Design review of a minibinder against an actinomycete biotin/lipoyl-containing protein

The target was a biotin/lipoyl-containing protein from Actinomycetes: MEKHGTPSEFDASPTWRLVVAPFKGIVKQSAVRAGDTLAPGTEVAVVESHRDRQPVTVPHGGTVVEWLVEDGDPVAPGMPLLRIHPQGAV

The starting design was a helical minibinder of 90 residues: SYRKIALAIYEEVKKKGYSEEILEKIVKKYREKYGLSRMQSFAIMMVVQLMFSPKKASEETIENLLKKVENLNNSIAAKIIAFADKLLNQ

Folding the sequences together gives this model.
């Protein structure tokens, strides 16, 4: 059986990925903006609740496409915060 | 209505030929024209992207998503995004 892209490569698979909130809290955005290239592990936000703070990082880096939330917005677990292109840190 | 916006975006992308770049450009145009939040416009974009991905979403699934788009607020948008992300990124 040949292993080639017989199904259309022409699918609508996104080139982007979502960075999501890890738990309920208030999002504090970093200064990253659309077009910025991020190194692996870059902190893009912090989610704060009561006495807890959890940084939100981009483990494989990428290029920032857009924020989906505003600084100071309430967020819930799994809520999309930031859209990136995971193109690497170059 | 938000449903009409989504269908208008779909038709305009169809006319120009689908690519992720064309889709995003047209979505940005409608977001600015109608004052949509980034969450709302991103949810609409993902629904339209699924309309160009028949192997990833049935017509019934698309219709159900368009019904949810009728009353699109940020909470509904976040739920649409999470659902569509699973379909698009299997």
């Amino acid at each position: 059986m040949e292993k080639h892209g017989t199904p259309s490569e022409f699918d609508a698979s996104p080139t982007w990925r979502l960075v999501v909130a890890p738990f309920k809290g208030i999002v504090k955005q970093s200064a990253v903006r659309a077009g910025d290239t991020l190194a692996p592990g870059t902190e893009v936000a912090v989610v704060e609740s009561h006495r807890d703070r959890q940084p939100v990082t981009v483990p494989h880096g990428g290029t920032v496409v857009e924020w989906l939330v505003e600084d100071g917005d309430p967020v819930a677990p799994g809520m999309p915060l930031l859209r990136i292109h995971p193109q690497g840190a170059v | 209505s938000y449903r009409k916006i989504a269908l208008a975006i779909y038709e305009e992308v169809k006319k120009k030929g689908y690519s992720e770049e064309i889709l995003e450009k047209i979505v940005k145009k409608y977001r600015e024209k109608y004052g949509l939040s980034r969450m709302q416009s991103f949810a609409i974009m993902m629904v339209v992207q699924l309309m160009f991905s028949p192997k990833k979403a049935s017509e019934e699934t698309i219709e159900n998503l368009l019904k949810k788009v009728e009353n699109l607020n940020n909470s509904i948008a976040a739920k649409i995004i999470a659902f569509a992300d699973k379909l698009l990124n299997q």

The site on the target combined strand residues, including Leu18, Glu66, Leu68 and Arg83, with loops carrying Glu9 to Trp16 and Gly78 to Pro80. The binder faced it with helices 2, 3 and 5 and a loop. All structures and binding outcomes here were computed, not measured. Each mutant was compared with its parent, the best design at that point.

The first mutation, A82T, changed an alanine in binder helix 5 that had no steady contact with the target. Per the model, it probably enhanced recognition, and the mutant became the parent. Thr82 only grazed target Gly78 and Pro80, while binder Met39 lost its packing against target Met79. The larger side chain may have filled a little space at the rim, though such light contacts explained little.

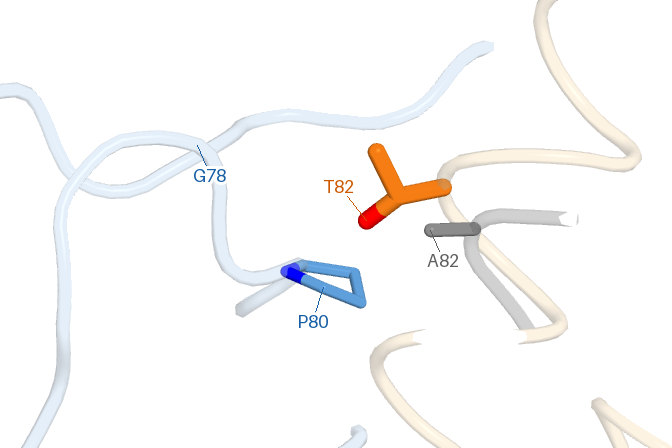
A82T beside target Gly78 and Pro80, with the old side chain gray, the new one orange and target residues blue. Throughout, dashed lines are the polar contacts of just the one model drawn; the description keeps to bonds found in a majority of the models.

R38Y replaced a helix 3 arginine that formed a salt bridge with target Glu66 and rested against target Leu68. Of the two designs, the parent was the better predicted binder. Tyr38 kept the leucine contact but had no charge to pair with the glutamate, a loss that may have mattered in this parent.

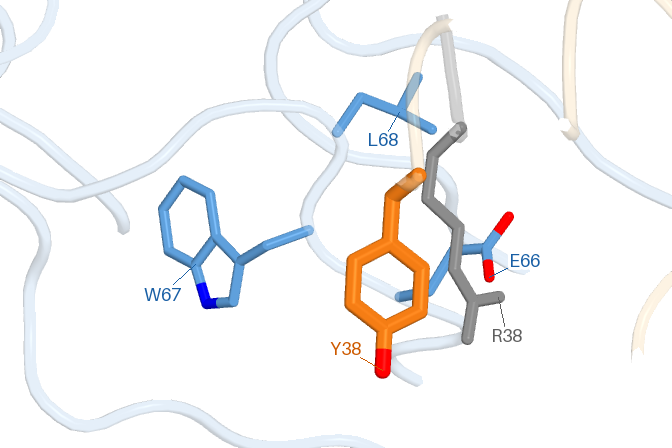
R38Y with target Glu66, Trp67 and Leu68.

E24D shortened the helix 2 glutamate that paired with target Arg83. Predicted engagement fell below the parent's. Asp24 still made the salt bridge, and binder Met39 regained target Met79, but binder Glu20 lost a hydrogen bond to target Trp16. Holding the bridge with a shorter side chain may have drawn the helix out of its preferred position.

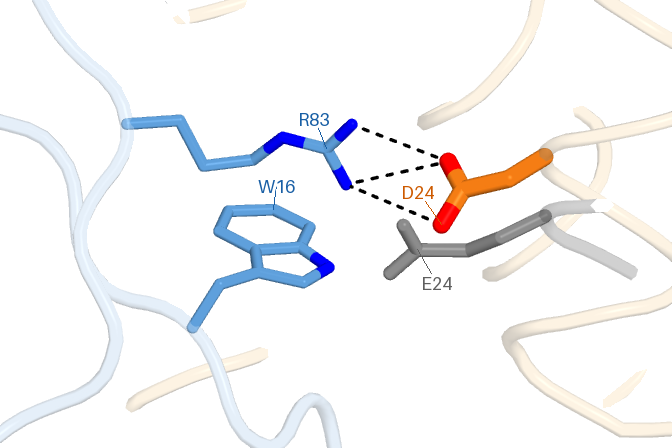
E24D with target Trp16 and Arg83.

Q49Y changed a helix 3 glutamine that lightly brushed target Ala12, Pro14 and Trp16. There was reason to expect weaker binding. Tyr49 lay against target Pro14 and Trp16, hydrogen bonding to the latter, and binder Tyr18 and Glu20 added contacts with the same loop. However, binder Arg38 came off target Leu68 and binder Met45 off target Trp16, suggesting that the ring fitted at the expense of packing elsewhere.

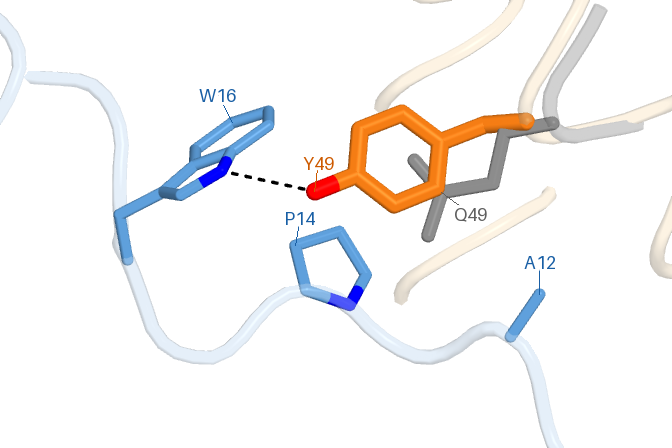
Q49Y with target Ala12, Pro14 and Trp16.

N89V replaced a helix 5 asparagine that touched target Pro14 and hydrogen bonded to target Arg17. The mutant roughly matched the parent in the predictions and was not kept. Val89 packed against both residues, and binder Leu88 reached target Trp16, so nonpolar contact may have offset the missing hydrogen bond.

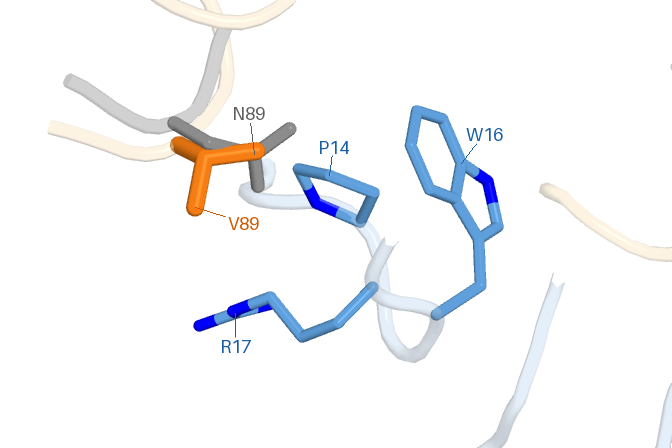
N89V with target Pro14, Trp16 and Arg17.

Q40R and M45L were made together in helix 3, where Gln40 had no steady target contact and Met45 leaned on target Trp16. The pair strengthened the modelled association and was carried forward. Neither new side chain held a steady contact, but the binder shifted: its Lys56 gained hydrogen bonds to the backbone of target Asp11 and Ala12, and its Leu88 met target Trp16. The benefit may have come from this repositioning, and could not be assigned to either mutation alone.

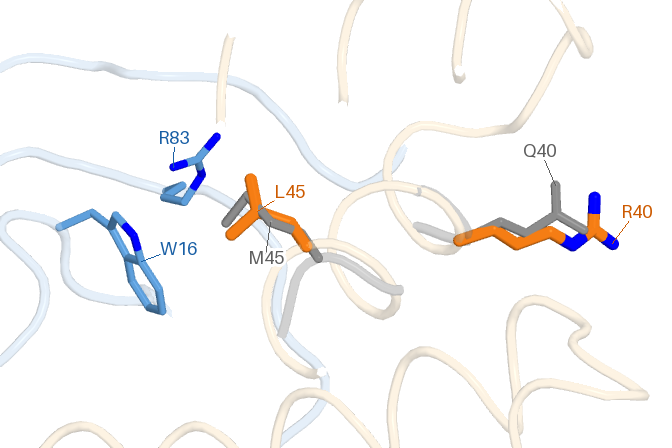
M45L and Q40R with target Trp16 and Arg83.

E11R reversed the charge of a binder helix 1 residue without a steady partner on the target. Per the model, it probably left recognition intact, and the parent stayed. Arg11 found no partner either, and the loss of packing between binder Asn89 and target Pro14 had no evident cost.

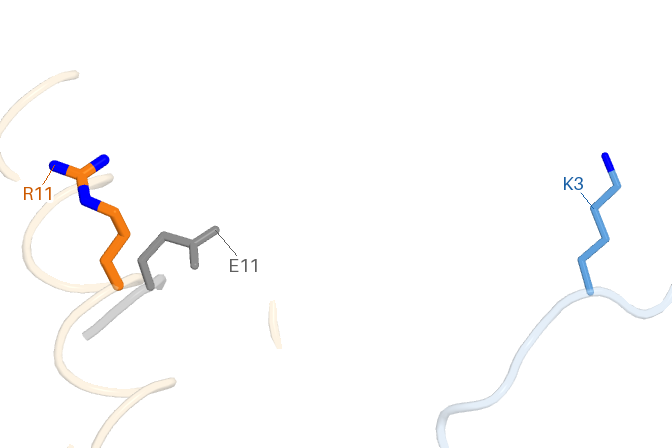
E11R with target Lys3.

P54L altered a binder loop proline that skimmed target His4 and Asp11. Neither design was predicted to bind better, so the proline remained. Leu54 just reached target Pro7, and binder Asn89 again slipped off target Pro14. Position 54 seemed too peripheral to profit from a larger hydrophobic group.

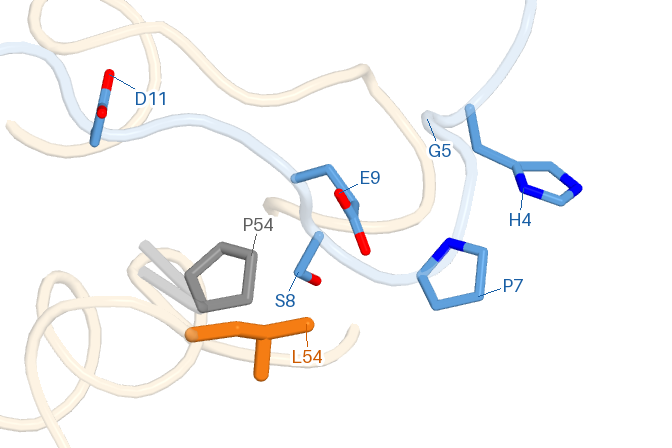
P54L with target His4, Gly5, Pro7, Ser8, Glu9 and Asp11.

R38I replaced the binder arginine that contacted target Glu66 and Leu68. Computed engagement was reduced. Ile38 made only glancing contact with target Glu66, Trp67 and Leu68. Binder Met39 also lost target Pro80 and binder Lys55 lost target Asp11, although binder Lys56 gained a hydrogen bond to target Ser13. A short, branched side chain probably lacked the reach to cover this patch.

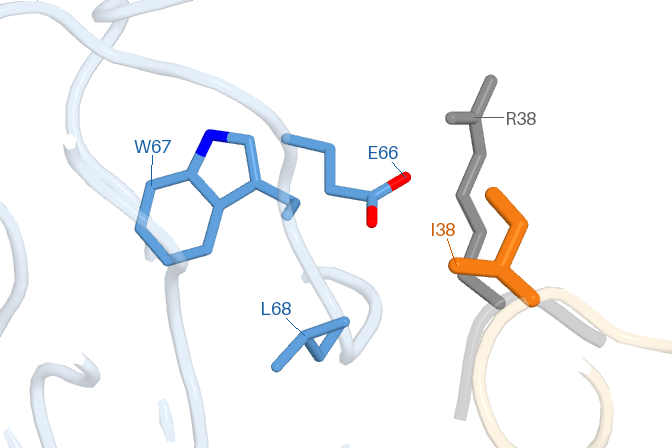
R38I with target Glu66, Trp67 and Leu68.

F42L changed the helix 3 phenylalanine that sat among target Trp16, Leu18, Leu68 and Arg83. Binding was expected to be stronger, and this mutant became the parent. Leu42 kept all of those partners except Leu18, which binder Ile81 picked up. Binder Lys56 gained a hydrogen bond to target Ser13, while binder Met39 and Lys55 released target Pro80 and Asp11, respectively. A smaller side chain that was still hydrophobic may have let the helices settle more comfortably.

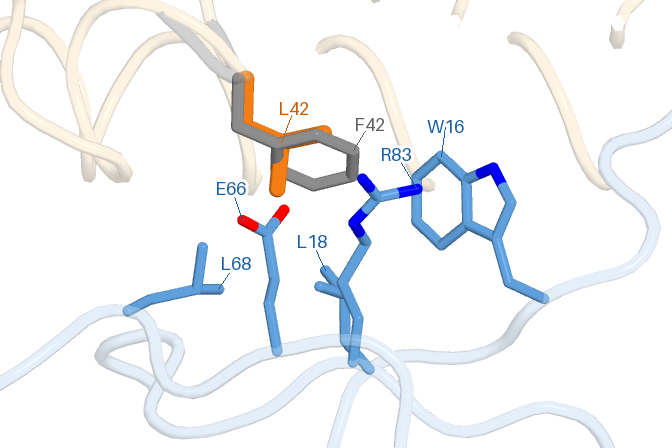
F42L with target Trp16, Leu18, Glu66, Leu68 and Arg83.

R38F was made in this new parent, whose Arg38 lay along target Glu66 and Leu68 and retained its salt bridge. The mutant's predicted standing was about level, and it was not adopted. Phe38 packed against both residues, so broad contact could apparently stand in for the charge pair. Its difference from tyrosine might have reflected either the absent hydroxyl or the changed parent.

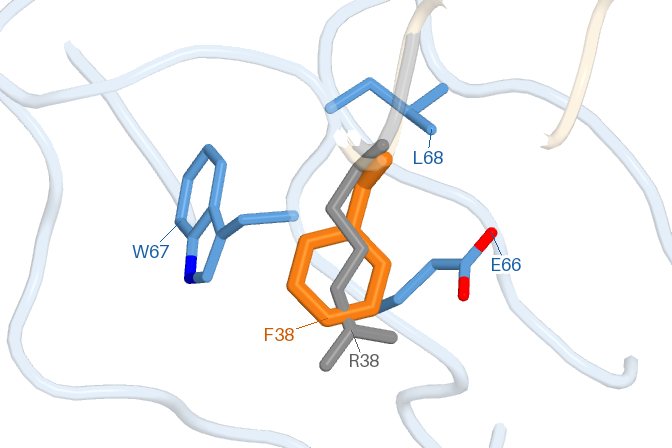
R38F with target Glu66, Trp67 and Leu68.

E24D and N89Q together changed the binder glutamate paired with target Arg83 and the asparagine that now only grazed target Pro14 and Arg17. They weakened the predicted association. Asp24 kept the bridge and Gln89 rested on target Arg17; binder Met39 regained target Pro80, but binder Ile81 lost target Leu18. The earlier result for E24D alone made it the likelier cause, although N89Q was never isolated.

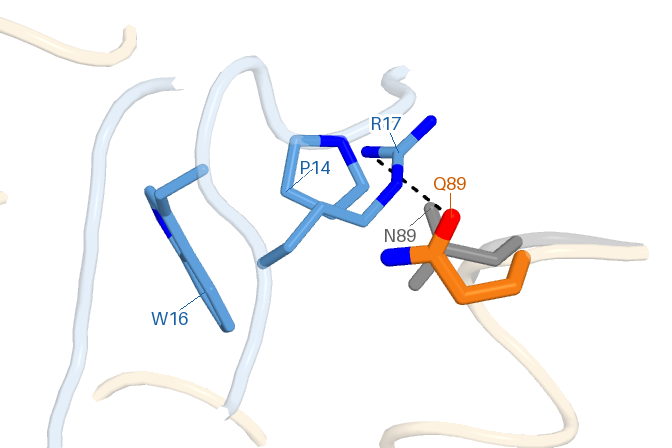
N89Q with target Pro14, Trp16 and Arg17.

E24G and K56R changed that same glutamate and the binder loop lysine that hydrogen bonded to target Ser13. Per the model, the pair probably impaired recognition. Gly24 made no steady contact, and Arg56 merely brushed target Asp11, Ala12 and Ser13. Binder Arg38 left target Leu68, while binder Ala78 met target Pro80. Losing the salt bridge and putting flexible glycine in a helix were plausible causes, but the two mutations could not be separated.

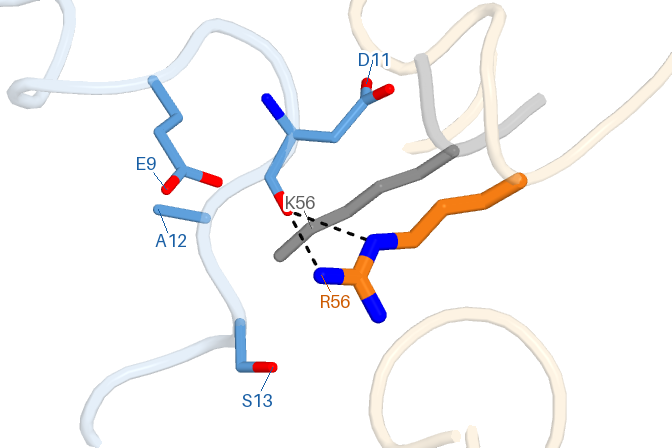
K56R with target Glu9, Asp11, Ala12 and Ser13.

L42K replaced the binder leucine nestled against target Trp16, Leu68 and Arg83. The parent was by far the better predicted binder. The mutant could not be placed reliably on the target, so its contacts were unknown. Burying a positive charge among hydrophobic groups and beside an arginine was probably too costly.

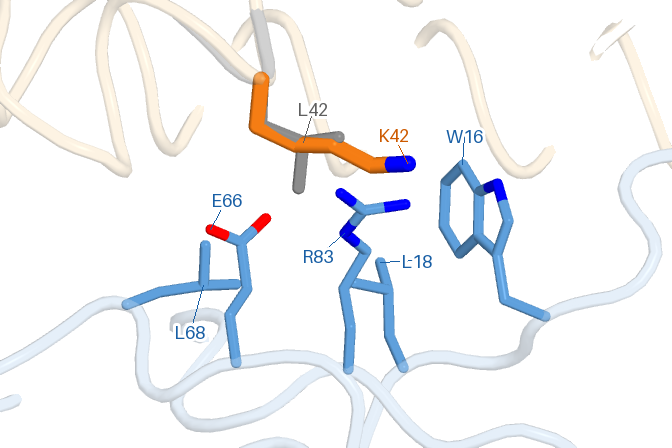
L42K laid onto the parent's pose, with target Trp16, Leu18, Glu66, Leu68 and Arg83.

K55E reversed the charge of a binder loop lysine that lay against target Glu9 in a salt bridge. Modelled engagement was comparable to that of the parent, which was retained. Glu55 had no steady contact, suggesting that this pairing between loops had contributed little, as is common for salt bridges exposed to water.

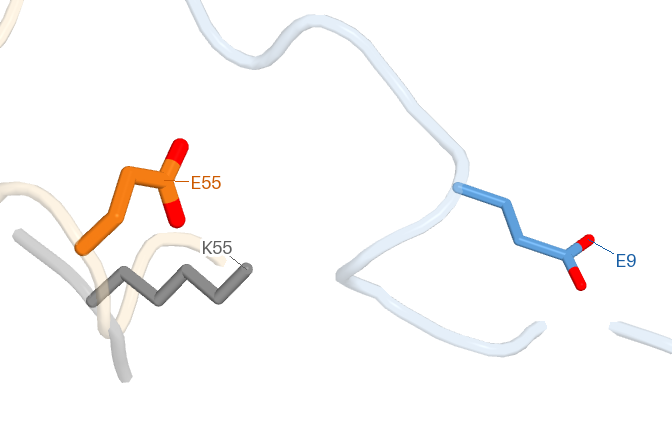
K55E with target Glu9.

M39T changed a helix 3 methionine that packed against target Leu68. There was reason to expect much weaker binding. Thr39 hydrogen bonded to that leucine's backbone instead. The polar contact was probably a poor exchange for a long, adaptable hydrophobic side chain, and threonine's branching may also have suited the helix less well.

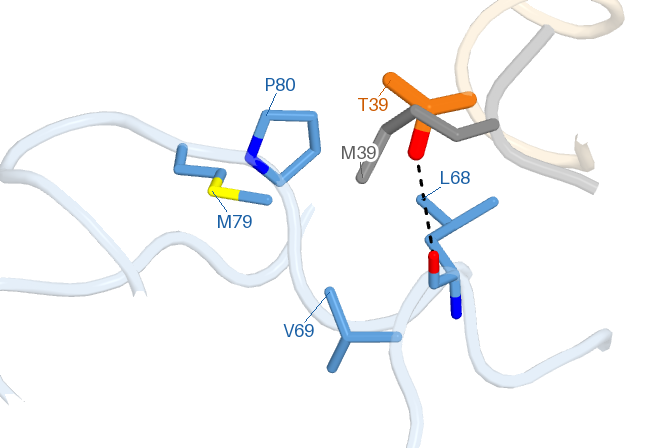
M39T with target Leu68, Val69, Met79 and Pro80.

K56A trimmed the binder lysine that hydrogen bonded to target Ser13. In the predictions it performed about as well as the parent and was not carried forward. Ala56 made no steady contact, so the hydrogen bond appeared dispensable. This also pointed toward E24G as the trouble in the earlier pair, though arginine need not behave like alanine.

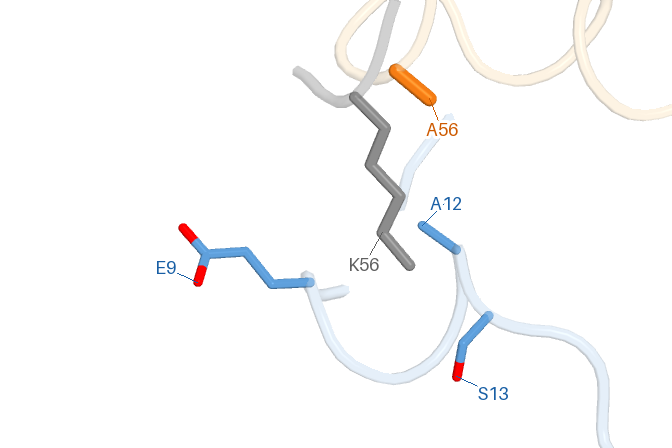
K56A with target Glu9, Ala12 and Ser13.

L88Q replaced a helix 5 leucine that touched target Pro14 and made a backbone hydrogen bond with target Ser13. It did not appreciably alter the computed association, and the parent stayed. Gln88 kept the proline contact without the hydrogen bond. Binder Glu24 gained a hydrogen bond to target Trp16 and binder Gln49 packed against target Pro14, possibly in compensation.

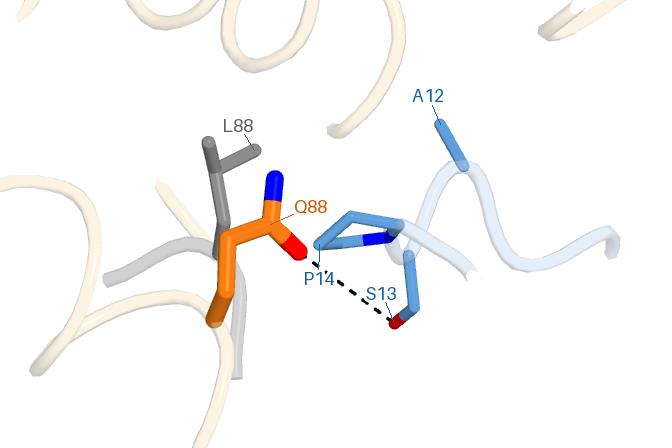
L88Q with target Ala12, Ser13 and Pro14.

Q49I and A78F changed a binder glutamate-sized amide in helix 3, hydrogen bonded to the backbone of target Ala12, and a helix 5 alanine that skimmed target Met79 and Pro80. Per the model, recognition was probably unchanged, and neither mutation was kept. Ile49 packed against target Ala12, Pro14 and Trp16, and Phe78 against target Gly78, Met79 and Pro80. Other binder residues gained contacts with target Trp16 and Pro80, but binder Met39, Leu42 and Ile81 lost target Leu68, Arg83 and Leu18, respectively. Gains on the loops seemed to be cancelled by losses on the strands.

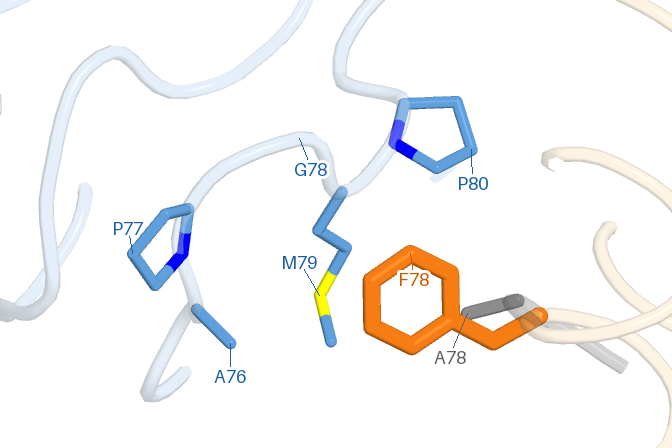
A78F with target Ala76, Pro77, Gly78, Met79 and Pro80.

The best design overall carried A82T, Q40R, M45L and F42L. It was predicted to bind far better than the starting design, with a confidently modelled interface.

Its sequence was: SYRKIALAIYEEVKKKGYSEEILEKIVKKYREKYGLSRMRSLAILMVVQLMFSPKKASEETIENLLKKVENLNNSIAAKIITFADKLLNQ

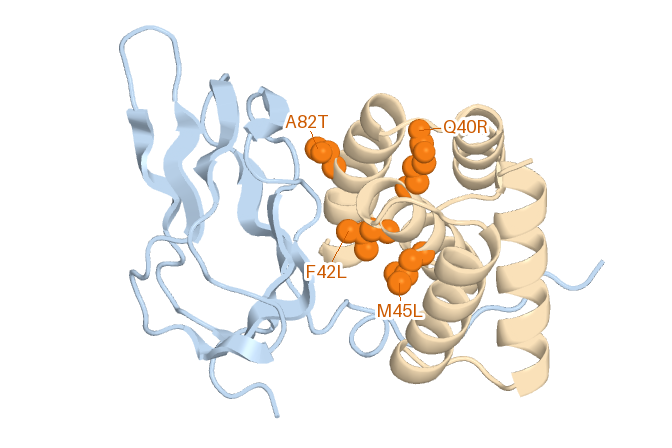
The final complex, with the target pale blue, the binder pale orange and side chains that differ from the start as orange spheres.

Taken together, the predictions favored a hydrophobic face on binder helix 3 against target Trp16 and Leu68. Binder position 42 did better with leucine than phenylalanine, and position 39 far better with methionine than threonine. Beside them, position 24 preferred the reach of glutamate toward target Arg83, and position 38 needed to span target Glu66 and Leu68, with arginine or, in the Leu42 parent, phenylalanine. Binder Thr82 and the Arg40 and Leu45 pair were favored despite little direct contact. Binder Glu20 on target Thr15 and Trp16, binder Met46 on target Trp16, and binder Ile81 and Asp85 on target Leu18 also formed part of the interface but were never varied.

The predictions most strongly disfavored lysine at binder position 42 and threonine at 39. They also argued against shortening Glu24, against isoleucine or tyrosine at 38, and against tyrosine at 49. Binder positions 11, 54, 55, 56, 88 and 89 tolerated the single mutations tried without benefit, and extra contact with the target's loops brought no predicted gain where it came at the expense of packing on the strands.